Stepwise changes to a nanobody against a Clostridia HPt domain-containing protein

Target sequence: MDLNTILELKGAGVDIEGALRRFSGNSVLYEKFLKKFLTDSTFSQITKAFEGENREDALMATHTLKGVTANLGMDRLFNISSFMVDHIRADRFDEAAGAYPELEKAYKEICRILAND

Starting nanobody sequence: EVQLVESGGGLVQPGGSLRLSCAASGRTFFIDAMAWYRQAPGKGRELVAGIAARIFDFYADSVKGRFTISRDNAKNTLYLQMNSLRPEDTAVYYCVASTKDGIFGENARPEDFDYWGQGTLVTVSS

The two are predicted to dock like this:
């Protein structure tokens, strides 16, 4: 992973050092899972679930994104998805749906950066 | 709250294969990570393989290329395909699960997992 990609990820709120500690310093493995993030269907499942107002699907997919982003150090996505999970679980689906535009913006920024690596 | 039941252990000759299954039941929605640990006689528990965030697989160096972990999230079932088995793979294999975020790789510790199965014995011997 080149220096420009590292700097852009950090600028987008990715805690690369924290993530690498979880990967035991294995940067090759970390990069593998960053690439898997680009092709993973979790975000499209979130989009579909909120478009269809499906609470259970939204909770499942958003919770998966929370876990994925926690492991990869994507702190902004983690914080937004954590907020959304908490609100869905508290029976406040509309509050969670209100955060979707911010989640989408953060997601697209990370994907843009990773696709240019 | 979460119950884990392993199956598929047994006696196998060196070079053989086994497939372990772990069925999770109860409040399984909140499970973030699942893994297999093993304990050989006289040794401590060691990580074999795991899946973090429901999708990220990782392996101990000693099993890479021989073992494949997979998870059916709809059925909440964890699998371990064990090929090219060796006598040193002889151990009790435990299915484990956690609701904690950020559990990953060789840094995963036994205390990071809240739920443990009873174990299934794998014996590799001629």
């Amino acid at each position: 992973m080149d220096l420009n990609t590292i700097l852009e990820l950090k600028g987008a709120g990715v805690d690369i050092e924290g993530a690498l500690r979880r990967f035991s310093g294995n940067s090759v493995l970390y990069e593998k899972f960053l690439k898997k993030f680009l092709t993973d269907s979790t975000f499209s499942q979130i989009t579909k679930a909120f478009e269809g107002e499906n609470r259970e699907d939204a909770l499942m997919a958003t919770h998966t994104l929370k876990g994925v982003t926690a492991n990869l150090g994507m702190d902004r996505l983690f914080n937004i998805s954590s907020f959304m999970v908490d609100h869905i679980r508290a029976d406040r689906f509309d509050e969670a749906a209100g955060a979707y535009p911010e989640l989408e913006k953060a997601y697209k920024e990370i994907c843009r950066i990773l696709a240019n690596d | 709250e979460v119950q884990l039941v392993e199956s598929g252990g047994g006696l196998v000759q060196p070079g053989g294969s086994l497939r372990l299954s772990c069925a999770a039941s109860g409040r399984t929605f909140f499970i973030d990570a699942m893994a297999w640990y093993r304990q050989a006689p006289g040794k401590g528990r060691e990580l074999v393989a795991g899946i973090a965030a429901r999708i990220f697989d990782f392996y101990a160096d000693s099993v890479k290329g021989r073992f494949t972990i997979s998870r059916d999230n709809a059925k909440n079932t964890l699998y371990l395909q064990m090929n090219s088995l060796r006598p040193e793979d002889t151990a009790v294999y435990y299915c484990v699960a956690s609701t904690k975020d950020g559990i990953f790789g060789e840094n995963a510790r036994p205390e990071d997992f809240d739920y443990w199965g009873q174990g299934t014995l794998v014996t590799v011997s001629s």

The site on this HPt domain-containing protein is mostly helical. It mixes hydrophobic residues, including F23, L29, F33, M60 and V68, with polar and charged ones, including R22, K32, K36, D40, H63 and N71. Numbering is sequential along each chain and follows no antibody scheme. All structures and binding effects here are computed, not measured.

1. The starting nanobody is the first running best. It has no reliably modelled position on the target, so its contacts are unknown. Is F30Y, in its CDR1 loop, a good or bad idea for binding? Result: Neither, really. Predicted binding holds steady with the added hydroxyl, and F30 stays.

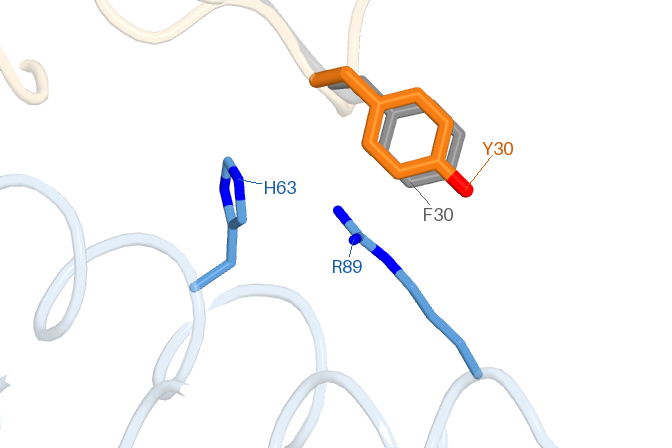
F30Y, with the old side chain gray, the new one orange and target residues H63 and R89 blue. Here and below, any dashes link polar atoms that lie close in one sampled model; the text counts only contacts that most of the models share.

2. What happens to affinity when I55N in CDR2 and I103K in CDR3 replace two isoleucines whose partners are unknown? Result: Predicted affinity falls, and both changes are dropped. Losing hydrophobic surface may hurt, but neither change can be blamed alone.

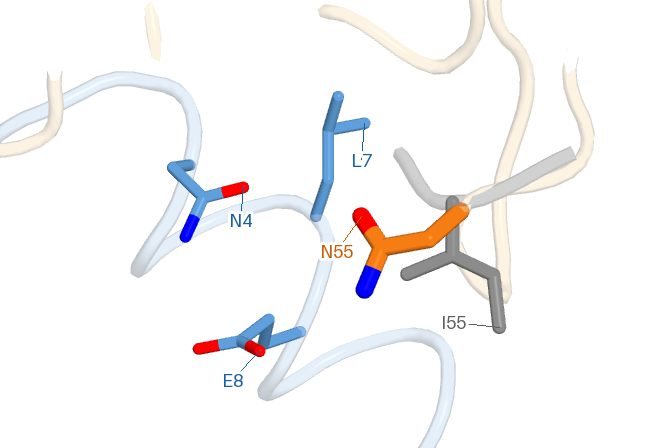
I55N near target N4, L7 and E8, with the old binder overlaid on the new pose.

3. Is binding gained or reduced with F29S, which removes a CDR1 ring with no established contacts? Result: Neither; predicted binding is about the same. The binder's placement remains uncertain, and the change is not kept.

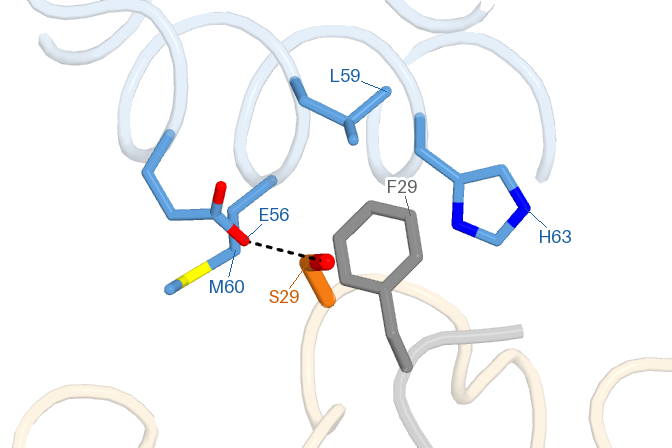
F29S beside target E56, L59, M60 and H63.

4. F56 in CDR2 also has no known partners. Is the effect of F56S on affinity positive, negative or null? Result: Negative in the prediction, so F56 stays. The large ring may supply something serine cannot, though no dependable contacts show what.

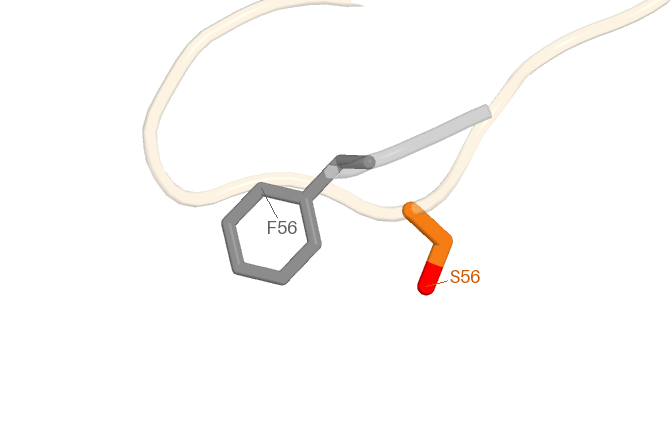
F56S, with the old binder overlaid on the new pose and no target residue close enough to draw.

5. How does complex formation respond to F104D, which swaps a CDR3 ring of uncertain placement for a short acid? Result: It is predicted to be disfavoured, and F104 stays. If this position needs to be buried, a charge would plausibly be costly.

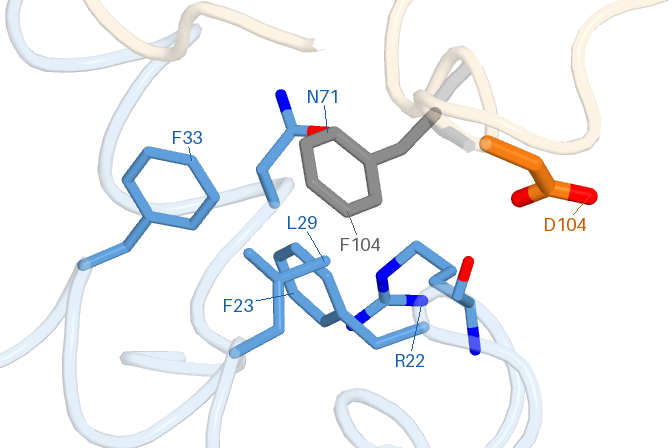
F104D among target R22, F23, L29, F33 and N71.

6. With the contacts of binder F56 still unresolved, is F56K a good or bad idea? Result: A bad idea by the prediction; binding drops, and the change is discarded. Long, charged lysine and small serine both lose ground, suggesting a preference for an aromatic or hydrophobic side chain.

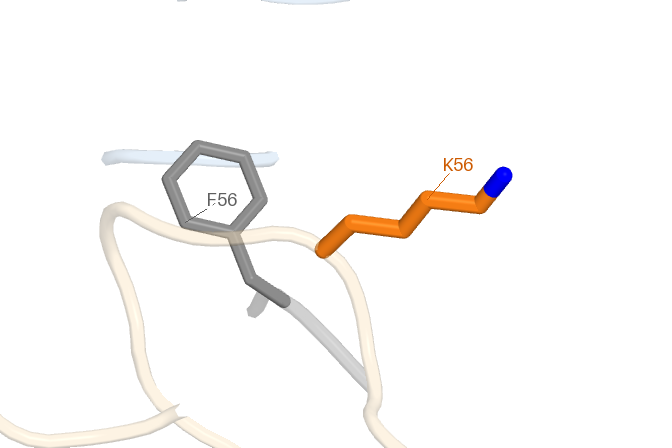
F56K, with the old binder superimposed on the new pose and no target residue within drawing range.

7. What happens to affinity when E106L replaces a CDR3 acid that has no assignable contacts? Result: Predicted affinity rises, and E106L joins the running best. The binder can now be placed on the target, yet L106 makes no consistent contact. Removing the charge may help, but the contacts do not explain the gain.

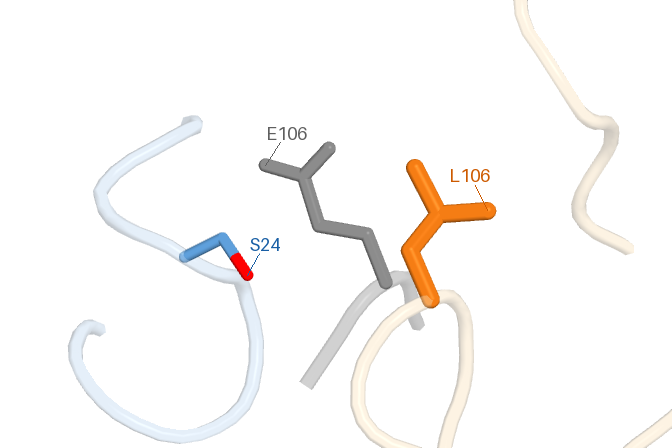
E106L with target S24.

8. A53 in CDR2 rests against target G67 and V68. Is binding gained or reduced with A53F? Result: Gained, as modelled, and the change is kept. F53 lies over G67, whose lack of a side chain probably leaves room for a ring. Elsewhere, binder D32 and R54 gain hydrogen bonds to target H63 and S41 respectively. Binder D101 loses its salt bridge to target K66, and binder N107 its hydrogen bond to target S24, so the benefit may involve a wider rearrangement.

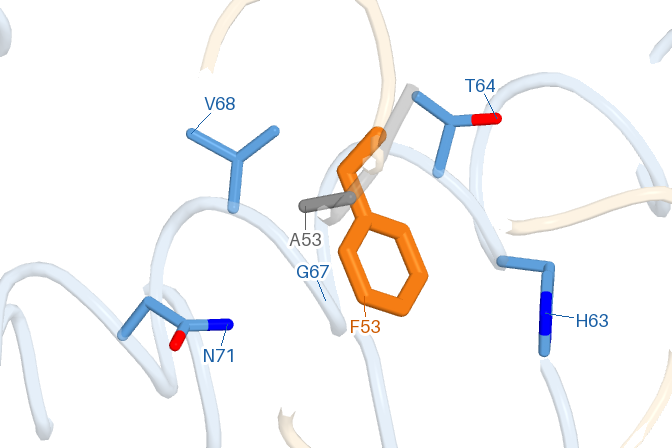
A53F beside target H63, T64, G67, V68 and N71.

9. Binder I103 sits against target A70. Is the effect of I103V positive, negative or null? Result: Null for predicted affinity, so I103 stays. The smaller valine meets target R22 and N71 instead, apparently an even trade.

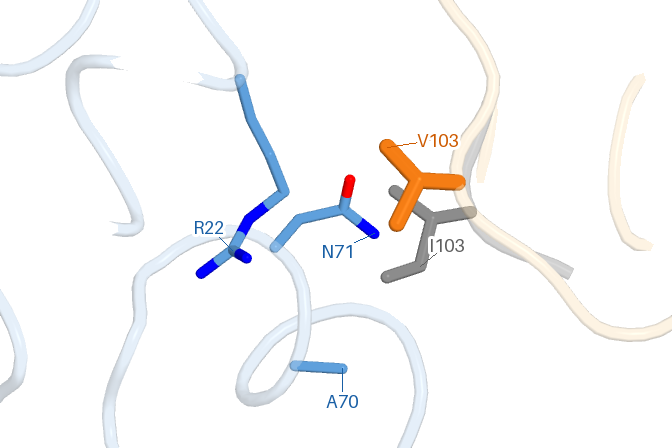
I103V with target R22, A70 and N71.

10. Binder F56 nestles among target F23, F33, V68, N71 and L72. What would you predict for complex formation with F56Y? Result: It is predicted to be favoured, and Y56 is carried forward. The binder shifts, and Y56 contacts target F33, K36, D40 and V68, hydrogen bonding to D40. Tyrosine probably suits this border between hydrophobic and charged surface because it adds a hydroxyl while keeping the ring that serine and lysine lack. Binder F53 also gains packing against target T64 and V68, and the backbone of binder D57 bonds to target K32, while binder F29, R54 and I55 give up some packing.

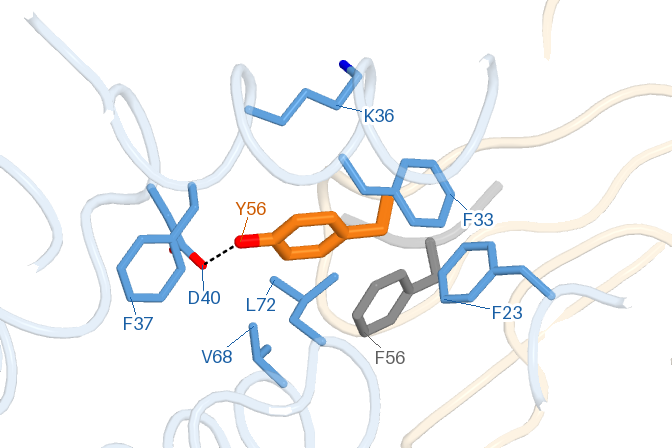
F56Y among target F23, F33, K36, F37, D40, V68 and L72.

11. Binder I103 now only grazes target N71. Is I103N a good or bad idea? Result: Neither; predicted binding holds steady, and the running best stands. N103 brushes target R22 and N71, and the backbone of binder F104 gains a hydrogen bond to N71. That bond may merely replace one made with water.

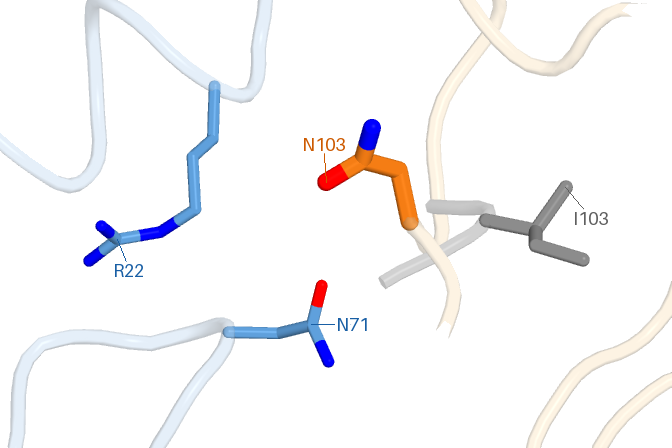
I103N with target R22 and N71.

12. A108 in CDR3 has no lasting contact with the target. What happens to affinity with A108V? Result: Predicted affinity stays about level, and A108 remains. Valine finds no steady partner either, which likely explains the indifference.

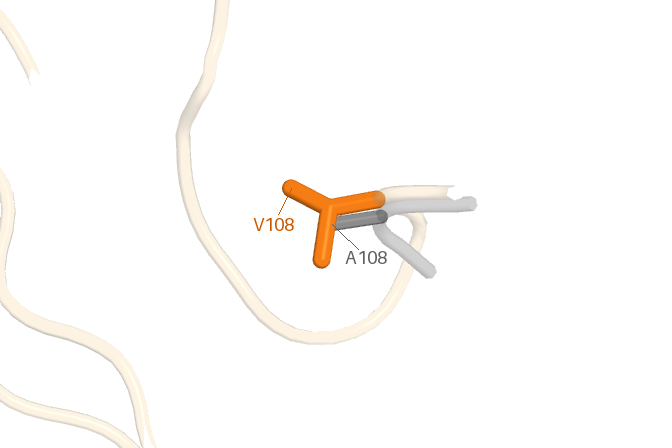
A108V, with no target residue near enough to show.

13. Binder N107 hydrogen bonds to the backbone of target R22 and, once again, to S24. Is binding gained or reduced with N107L? Result: Neither, by the prediction, so N107 stays. Leucine gives up those bonds and only skims target F23. The contacts do not explain why this costs so little.

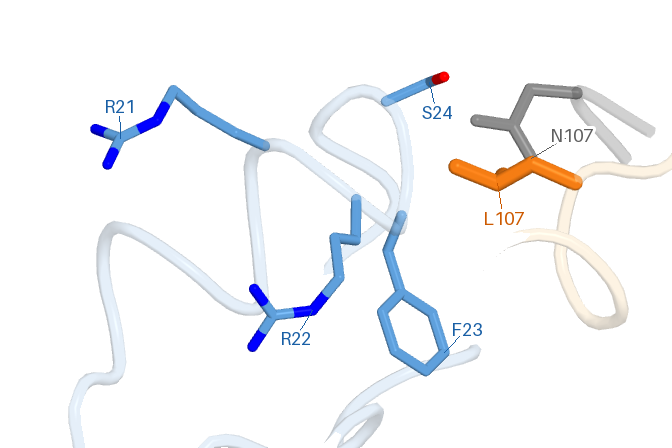
N107L beside target R21, R22, F23 and S24.

14. Binder I103 lightly touches target N71, and binder L106 just reaches target N26. Is the joint effect of I103N and L106I positive, negative or null? Result: Positive for predicted affinity, and both are kept. I106 settles against target F23 and L29. N103 still only grazes N71, while the binder's F104 backbone bonds to it, as in step 11. Since I103N alone is neutral there, the gain points to L106I, perhaps with help from N103. Isoleucine branches nearer the backbone than leucine and may fit this hydrophobic patch better.

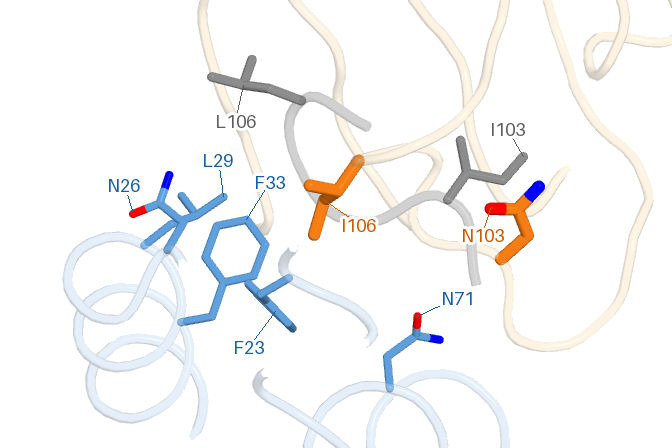
L106I and I103N with target F23, N26, L29, F33 and N71.

15. Binder F29 leans on target M60. In CDR3, D101 brushes target H63 and K66, while F113 has no steady contact. How does complex formation fare with F29S, D101A and F113Y together? Result: It is predicted to be favoured, and all three are kept. S29 still meets M60, the A101 backbone hydrogen bonds to target N71, and Y113 finds no regular partner. Binder F30 gains contact with M60, and binder N103 lies against target R22 and bonds to its backbone. The hydrogen bonds from binder F104 to target N71 and from binder N107 to target S24 are lost. Removing a poorly paired acid may let CDR3 resettle, but no single change can be credited.

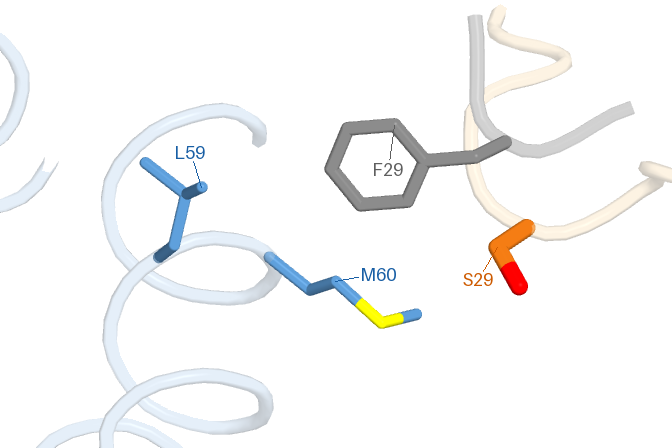
F29S with target L59 and M60.

The overall best design carries F29S, A53F, F56Y, D101A, I103N, E106I and F113Y. Its predicted binding is far better than the starting nanobody's, and its interface is modelled with confidence.

Final sequence: EVQLVESGGGLVQPGGSLRLSCAASGRTSFIDAMAWYRQAPGKGRELVAGIAFRIYDFYADSVKGRFTISRDNAKNTLYLQMNSLRPEDTAVYYCVASTKAGNFGINARPEDYDYWGQGTLVTVSS

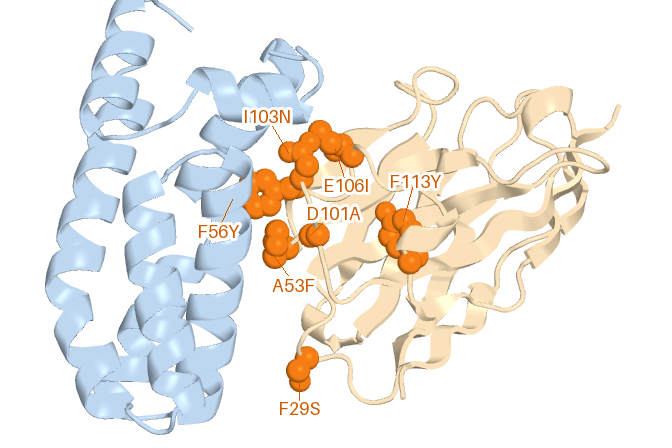
The final complex, with the target pale blue, the binder pale orange and side chains that differ from the start as orange spheres.

What does this target want from a binder? The predictions favour an aromatic centre: F53 over target T64, G67 and V68, Y56 reaching from target F33 and V68 to D40, and F104 against target F23, F33, V68, N71 and L72. Beside these, a branched hydrophobic residue at binder position 106 covers target F23 and L29, with binder F58 also meeting L29. Binder F30 covers target L59, M60 and H63.

Polar contacts complete the modelled interface, though their individual worth is not established. Binder D57 forms salt bridges with target K32 and K36, and binder D32 hydrogen bonds to target H63. In CDR3, N103 and N107 bond to the backbone of target R22, while the backbones of A101 and N103 engage target N71.

The predictions argue against serine or lysine at binder position 56, an acid at 104 or 106, and I55N combined with I103K. They show no clear reward for extra bulk at 108, which stays out of steady contact with the target.